Designing an antibody Fv against primosomal replication protein N

How can an antibody grip a surface where small nonpolar patches and exposed backbone lie among charges of both signs? That is the problem at this site on primosomal replication protein N from Betaproteobacteria, where strands and loops present tyrosine, proline, phenylalanine and leucine beside arginine, lysine and glutamate.

Target sequence: MQNRLVLTVTVDREDALRYTPAGLPVVEMWLKHQSRQSAGGFERDVACDIQAVWVGEEAKKHAGKLAGRVMNVTGFLSQRSLRNPRLVLNIEYVEFVKG

Starting Fv: VH: QVQLLQSGAELVRPGSSVKISCKASGYVLTSAEYHWVKQRPGQGLEWIGQIYDTNGKTHYNGNFRDKATLTADKSSSTAYMHLSSLTSEDSAVYFCARYDLLRVDEVYWGQGTLVTVSA VL: DIQMTQSPASLSVSVGETVTITCRASENIDKRLIWYQQKQGKSPQLLVYAASILYDGVPSRFSGSGSGTQYSLKINSLQSEDFGSYYCQHRYSRPHTFGAGTKLEIK

Backbone model:
């Protein structure tokens, strides 16, 4: 079954690097998206904010350097936790966009 | 809510083996690490090892490499620990813990399994 | 292997007191440290991870601090339900060793 989200985003806010209970590095972010999309025969401006979580050594390499960056992110959606059902983007891949 | 239920207490003879199960229930479709911990009566905690349920990859404390074998069955959400060549030093409560790899801040503990090795 | 030296081994205190338990790692563990509480006859329960982050549902009277090789768990205004044993564990490298524990007893 598919669960794949691909977005161009600006990193609005980056939390400080932390570690999970398992000891994995984690970078948490708030991402902003704006675009113009066609659906249902109409063009419309689309804006959304989404919380994102990036786990692993690749995330650690970029920790502290993400705020304000424009990037293409690929990942999947899930709930943050059983007690916090907010949707989060789990980042798998990042491509930084110049500009 | 996620719960871990371990198999029941074991009373066994020296030289035998035992297999302890740790079944996760509730929202457990995610990948996880299962860790195993030993606690002898009146003593502290000792890390035995861990297993990833998706690919069966294991890591062991060297003190348990010839004692414990970890396996997992992701389809049944169950982790197992096999203890071999039991001696009185293996008499302990054994705990499993599940560290979620998607909801990365979620950790759950089993209730413990008492193993008593008696001649 | 990284050794975790936990102190004190035991502590006899009264409700309402403030307690500090320490854990020293034999090498830098970069804040990859967990504190557990274990009540008599129960499984360990996570209190603090990443040295200072409170696990969800843990009362704010618990706090963790430290970096490098030196870490502390502080319990302000001790409650009757806080008596039991406390353990640190590192997650920096394998094996993930525990401290020897601190037994917290009512005076």
């Amino acid at each position: 079954m598919q669960n794949r989200l691909v977005l161009t985003v600006t990193v609005d806010r980056e939390d400080a690097l932390r570690y999970t209970p398992a000891g994995l590095p984690v970078v948490e972010m708030w991402l902003k998206h704006q675009s113009r999309q066609s659906a249902g025969g109409f063009e419309r401006d689309v804006a959304c904010d989404i919380q994102a979580v990036w786990v692993g050594e690749e995330a650690k390499k970029h920790a502290g350097k993400l705020a304000g960056r424009v990037m293409n992110v690929t990942g999947f959606l899930s709930q943050r936790s059983l007690r916090n059902p907010r949707l989060v983007l789990n980042i798998e891949y990042v491509e930084f966009v110049k500009g | 809510q996620v719960q871990l239920l371990q198999s029941g207490a074991e009373l066994v003879r020296p030289g035998s083996s035992v297999k302890i199960s740790c079944k996760a229930s509730g929202y457990v479709l995610t990948s996880a690490e299962y860790h195993w911990v030993k606690q002898r009566p009146g003593q502290g905690l000792e890390w035995i090892g861990q297993i990833y349920d998706t690919n069966g990859k294991t890591h062991y404390n060297g003190n348990f490499r010839d004692k414990a074998t970890l396996t997992a069955d992701k389809s049944s959400s169950t982790a197992y620990m096999h203890l071999s060549s039991l001696t009185s030093e293996d008499s302990a409560v054994y705990f499993c813990a599940r560290y979620d790899l998607l909801r990365v801040d979620e950790v759950y503990w089993g209730q413990g399994t008492l193993v008593t090795v008696s001649a | 292997d990284i050794q975790m030296t936990q102190s004190p081994a035991s502590l006899s205190v009264s409700v309402g007191e403030t307690v500090t338990i320490t854990c020293r790692a034999s090498e830098n563990i970069d804040k990859r440290l967990i504190w557990y509480q274990q009540k008599q006859g129960k499984s360990p329960q996570l209190l603090v991870y990443a040295a200072s982050i409170l696990y969800d549902g843990v009362p704010s009277r618990f706090s963790g601090s430290g970096s490098g090789t030196q870490y502390s768990l502080k319990i302000n205004s001790l409650q009757s339900e806080d008596f039991g044993s406390y353990y640190c564990q590192h997650r920096y490298s394998r094996p993930h060793t525990f401290g020897a524990g601190t037994k917290l007893e009512i005076k």

Binder residues are marked VH or VL, and unmarked residues belong to the target. Numbering is sequential along each chain. All structures and effects here come from computation, not experiment.

At the start, both antibody chains surround the target stretch from R18 to G23, while the third hypervariable loop of VH, CDR-H3, also reaches F76 and the stretch from S78 to L82. Each variant is made from, and compared with, the best design so far, called the baseline.

1. What happens with VH Y99H+R103T? Prediction: the variant ranks lower, and the baseline stays. In the starting CDR-H3, VH Y99 rests against P21 and A22, and VH R103 lies along R80, S81 and L82. The smaller replacements may cover these patches less well, but the variant cannot be placed reliably on the target, so its contacts are unknown.

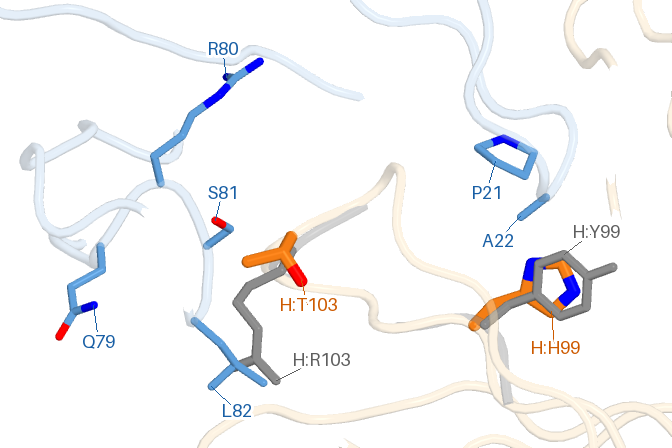
VH Y99H+R103T near target P21, A22 and Q79 to L82, with old side chains gray, new ones orange and target residues blue. Dashes in these pictures mark polar contacts in a single prediction; the text follows the consensus of the predictions, so the two can differ.

2. How does VH V104L + VL Y49V fare? Prediction: affinity is expected to fall, so neither replacement is kept. VH V104 touches T20, whereas the longer leucine meets V26 instead. In the framework, VL Y49 covers T20 and P21, but valine reaches only P21. Uncovering T20 may outweigh the contacts gained elsewhere.

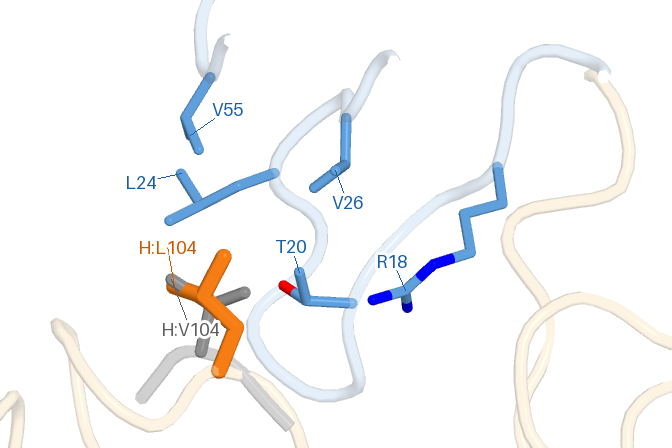
VH V104L with target R18, T20, L24, V26 and V55.

3. What follows from exchanging two charged residues in VL R32I+D56Y? Prediction: the pair is neutral, and the baseline stands. Isoleucine at VL 32 touches Y19 and G23, giving up arginine's hydrogen bond to the G23 backbone but also its closeness to the like charge of K60. Tyrosine at VL 56 leans on R83 where aspartate forms a salt bridge. Gains and losses may cancel.

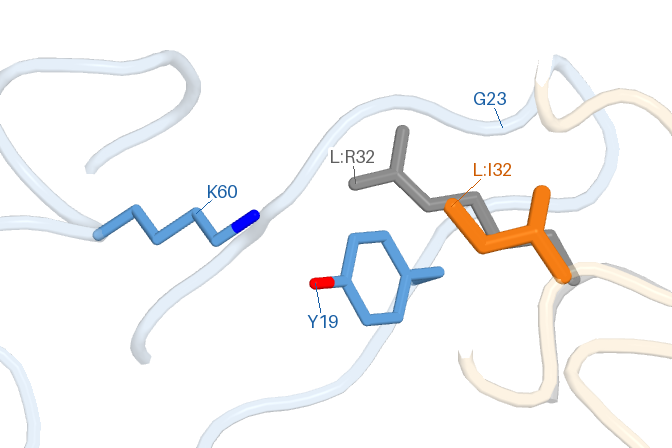
VL R32I beside target Y19, G23 and K60.

4. What if two arginines become tyrosines, in VH R103Y + VL R32Y? Prediction: the pair destabilizes the modelled complex and is dropped. The ring at VH 103 adds Q79 to the arginine's contacts, and the one at VL 32 hydrogen-bonds to K60 instead of the G23 backbone. Both look reasonable, but VL D30 loses its hydrogen bond to Y19 and VL I34 leaves P21, which may account for the cost.

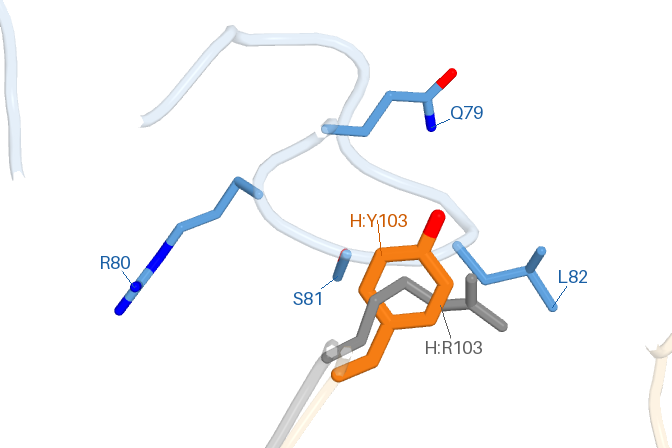
VH R103Y alongside target Q79, R80, S81 and L82.

5. Where does VH L29S+R103F rank? Prediction: it ranks higher and becomes the baseline. Phenylalanine keeps the arginine's contacts with R80, S81 and L82 and adds Q79. An uncharged ring plausibly suits a loop that carries arginines of its own. VH 29 has no lasting target contact before or after, though an indirect contribution remains possible. The gain comes even though VL D56 loses its salt bridge to R83.

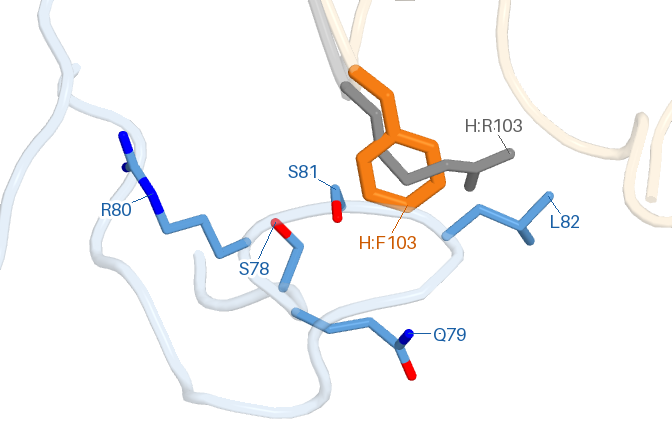
VH R103F with the target stretch from S78 to L82.

6. What is the effect of VH V104E + VL D30S? Prediction: the pair is strongly deleterious and is set aside. No dependable arrangement of the complex emerges. In the baseline, VH V104 sits against T20, while VL D30 hydrogen-bonds to Y19 and forms a salt bridge with K60. Glutamate may be costly to bury in the valine's place, and serine cannot supply the aspartate's charge.

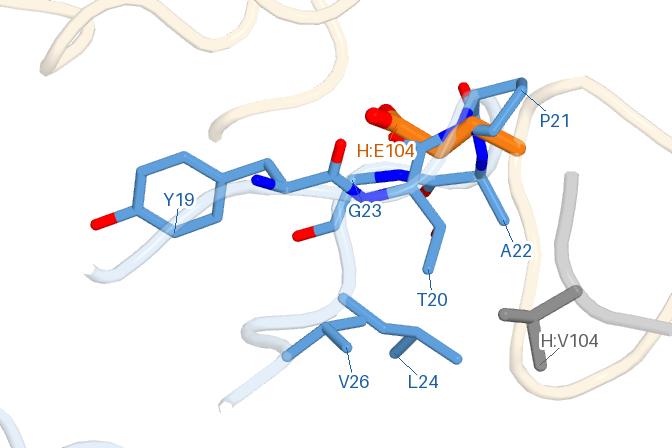
VH V104E, overlaid on the baseline pose, near target Y19 to L24 and V26.

7. How does the complex respond to VH F103Y + VL A50M? Prediction: computed affinity falls sharply, and the baseline holds. Tyrosine retains S81 and L82 but loses Q79 and R80. Methionine touches Y19 as alanine does, while VL D30 loses its links to Y19 and K60. Either the added hydroxyl or the extra bulk beside Y19 could be shifting the fit.

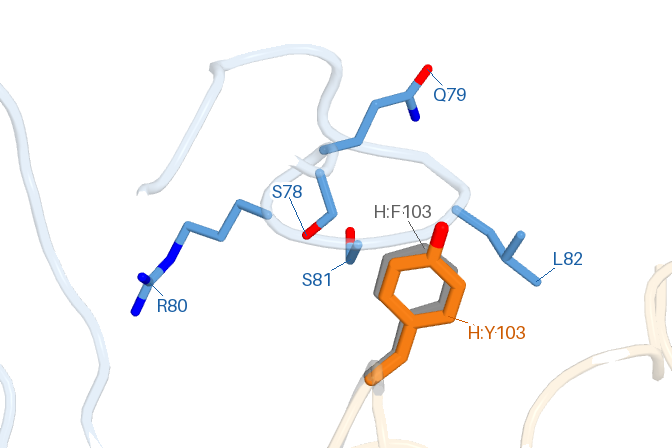
VH F103Y next to target S78 to L82.

8. What comes of VH E106D + VL Y49N? Prediction: the variant ranks far lower and is discarded. VH E106 hydrogen-bonds to the L82 backbone, whereas aspartate, one carbon shorter, makes no persistent contact, suggesting that reach matters as well as charge. Asparagine at VL 49 keeps P21 and gains a hydrogen bond to the Y19 backbone, but surrenders the tyrosine's contact with T20.

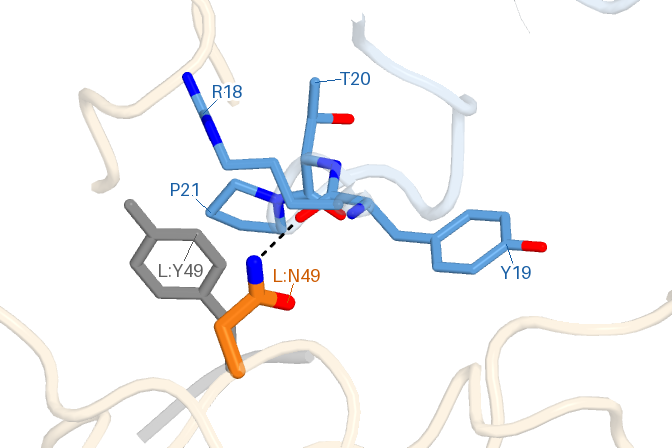
VL Y49N with target R18, Y19, T20 and P21.

9. What should we expect from VH V104D + VL R32K? Prediction: the pair greatly destabilizes the modelled complex and is not adopted. The variant's position on the target is uncertain. In this baseline, VL R32 contacts Y19, hydrogen-bonds to the G23 backbone and pairs with E57, a network lysine may not reproduce. As in variant 6, an acid replaces the valine beside T20, hinting that negative charge is unwelcome there, although neither variant isolates it.

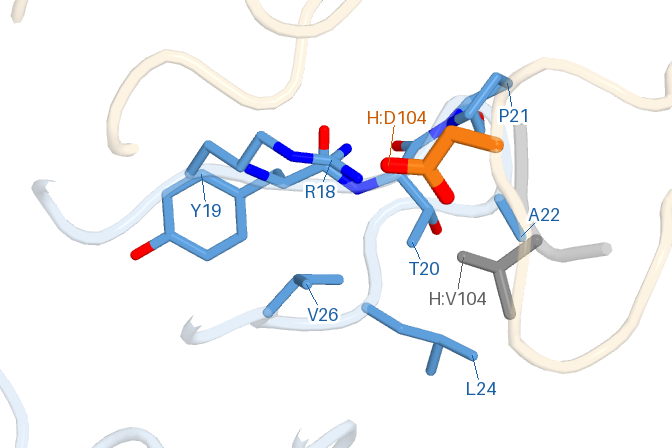
VH V104D, superimposed on the baseline pose, near target R18 to A22, L24 and V26.

10. What does adding positive charge through VH L102K + VL A50R do? Prediction: it is strongly deleterious, leaving the baseline unchanged. VH L102 lies against F76 and S78, and VL A50 against Y19. Long, charged side chains may fit poorly in these nonpolar contacts, but without a trustworthy structure for the variant, that remains an inference.

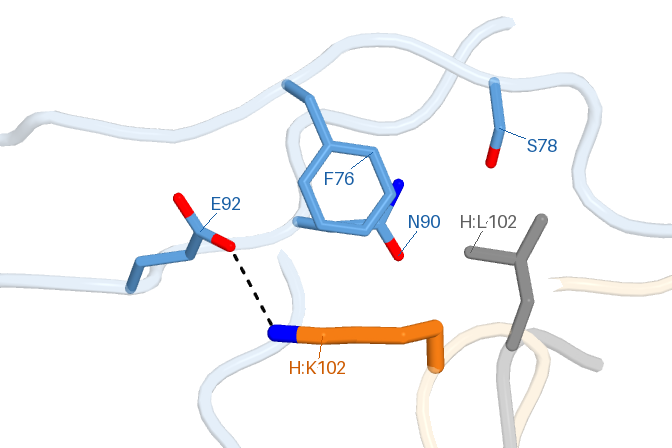
VH L102K near target F76, S78, N90 and E92.

11. How do the uncharged polar replacements VH L102T+D105Q perform? Prediction: expected affinity falls steeply, and both are left behind. Threonine loses the leucine's hold on F76 and S78. VH D105 forms a salt bridge with R18 and touches P21, whereas glutamine only grazes them. VH E106 also loses its bond to the L82 backbone. Removing the negative charge near E28 apparently cannot compensate.

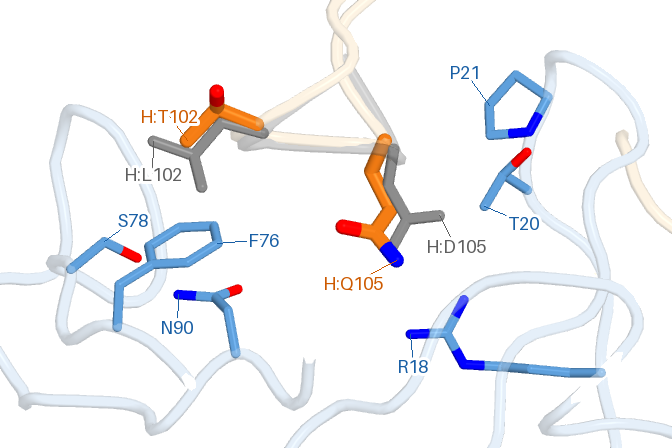
VH L102T+D105Q with target R18, T20, P21, F76 and S78.

12. What about VH Y99E + VL D56T? Prediction: this variant ranks lower, so the baseline remains. Glutamate merely brushes A22, where tyrosine covers both P21 and A22. Neither residue at VL 56 engages the target steadily here. The likelier cause is therefore VH 99, where a carboxylate is a poor match for proline and alanine.

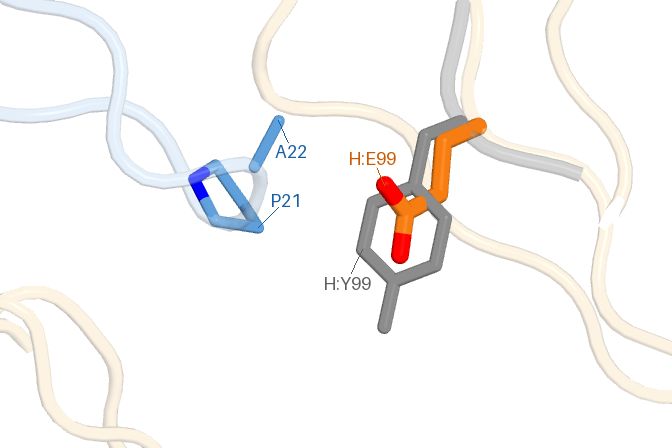
VH Y99E beside target P21 and A22.

13. Where does VH D105F + VL A50M lead? Prediction: the modelled complex is greatly destabilized, and the pair is not retained. Phenylalanine gives up the R18 salt bridge and P21 for V53 and R80. Its neighbors shift too: despite some new contacts, VH L102 leaves S78 and VH F103 leaves Q79 and R80. Methionine at VL 50 touches R18 as well as Y19 and, as in variant 7, may share the blame.

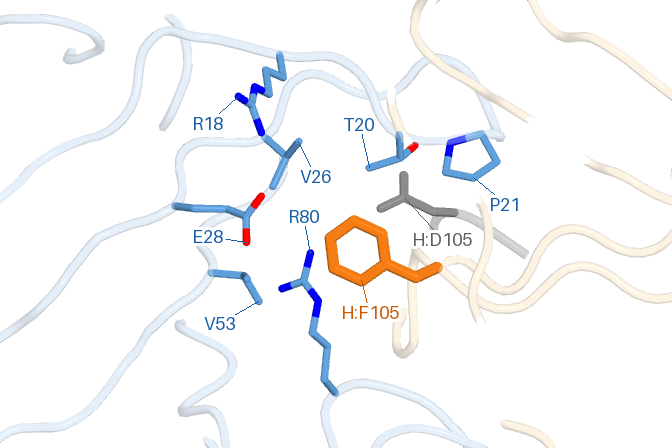
VH D105F among target R18, P21, E28, V53 and R80.

14. How does VH F103L + VL Y49F compare? Prediction: it ranks far lower and goes no further. Leucine keeps only L82 from the stretch that phenylalanine spans, which suggests that a broad ring offers more than hydrophobicity alone. Phenylalanine at VL 49 retains T20 and P21 and adds Y19, but VL R32 loses its bond to the G23 backbone, so the cost may come from either chain.

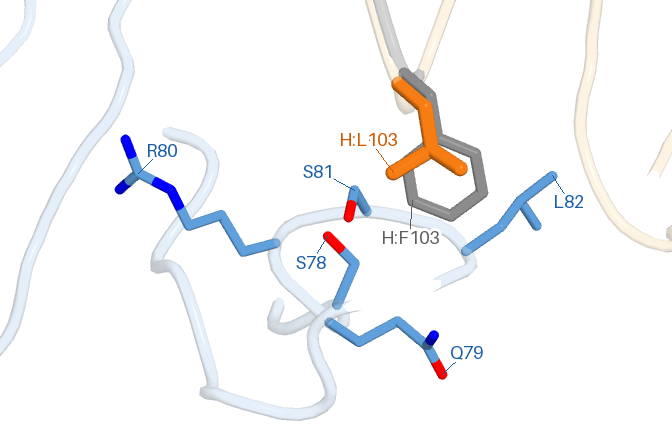
VH F103L facing target S78 to L82.

15. What results from VH Y99M + VL A50S? Prediction: computed affinity rises, and both replacements enter the baseline. Methionine preserves the tyrosine's contacts with P21 and A22, and its flexible, nonpolar chain may mold well to them. Serine stays against Y19 and adds a hydrogen bond to its backbone with little extra bulk. That bond is a plausible source of the gain, though the two replacements are not tested separately.

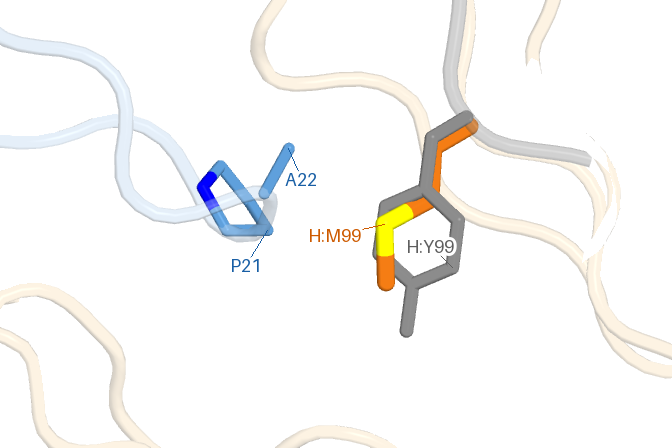
VH Y99M with target P21 and A22.

16. What does shifting the charge with VL K31D+R91V do? Prediction: the pair is beneficial and is carried forward. Aspartate at VL 31 settles against Y19, which lysine hardly reaches. Valine at VL 91 keeps the arginine's contacts with A22 and G23 using a compact, nonpolar side chain. Elsewhere, VL R32 gains packing against G23 and VH D105 leaves P21. A closer fit or less positive charge could explain the result.

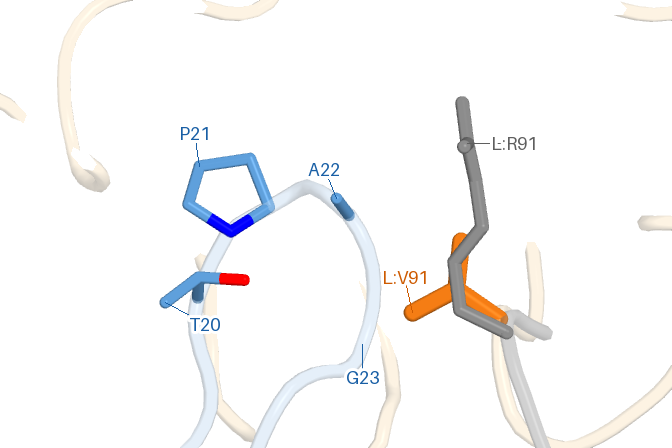
VL R91V near target T20, P21, A22 and G23.

17. What happens with VH L102G + VL V91D? Prediction: the pair is strongly deleterious, and the baseline is kept. The variant has no reliably modelled binding mode. Glycine removes the side chain that meets F76 and S78 and may loosen CDR-H3, while aspartate introduces a charge where valine touches A22 and G23. Either could be responsible.

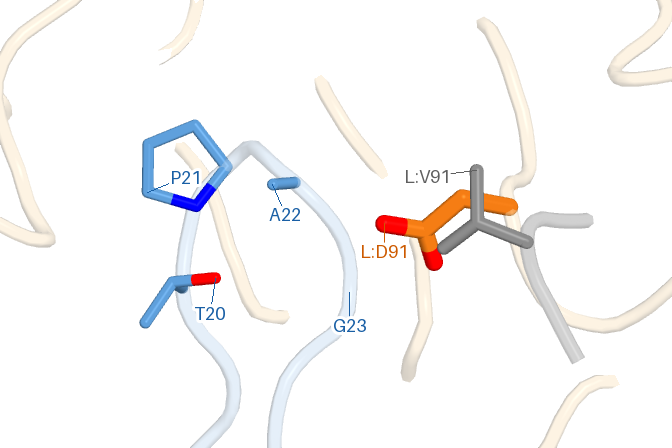
VL V91D beside target T20 to G23.

The best design overall is variant 16, which ranks far higher than the start and has a confidently predicted interface. It carries VH L29S+Y99M+R103F and VL K31D+A50S+R91V.

Final Fv: VH: QVQLLQSGAELVRPGSSVKISCKASGYVSTSAEYHWVKQRPGQGLEWIGQIYDTNGKTHYNGNFRDKATLTADKSSSTAYMHLSSLTSEDSAVYFCARMDLLFVDEVYWGQGTLVTVSA VL: DIQMTQSPASLSVSVGETVTITCRASENIDDRLIWYQQKQGKSPQLLVYSASILYDGVPSRFSGSGSGTQYSLKINSLQSEDFGSYYCQHVYSRPHTFGAGTKLEIK

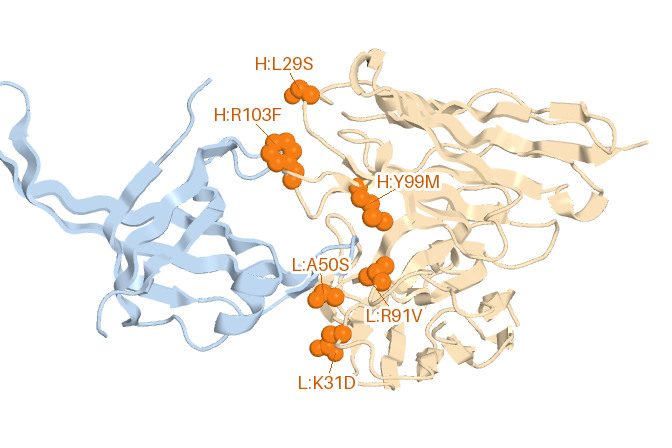
The whole final complex, with the target pale blue, the binder pale orange and side chains that differ from the start as orange spheres.

What, then, does this target want from a binder? Because the replacements come in pairs, each positional preference is an inference. Around T20 to G23, the predictions favor a largely nonpolar enclosure: methionine at VH 99, valine at VH 104 and VL 91, and tyrosine at VL 49, supported by VH V107, VL I34 and VL L46. Beside Y19 they favor short polar side chains, with serine at VL 50 bonding to the backbone and aspartate at VL 30 and VL 31.

On the other patch, the predictions favor leucine at VH 102 against F76 and S78, phenylalanine at VH 103 across Q79 to L82, and glutamate at VH 106, long enough to reach the L82 backbone. Salt bridges from VH D105 to R18, VL D30 to K60 and VL R32 to E57 complete the modelled interface.

The predictions argue against acids at VH 99, VH 104 and VL 91, long side chains at VL 50, and smaller ones at VH 103 and VL 49. They also disfavor giving up the leucine at VH 102 or the aspartate at VH 105. Overall, they favor charge where it meets a polar partner, and close nonpolar packing over the proline loop and F76.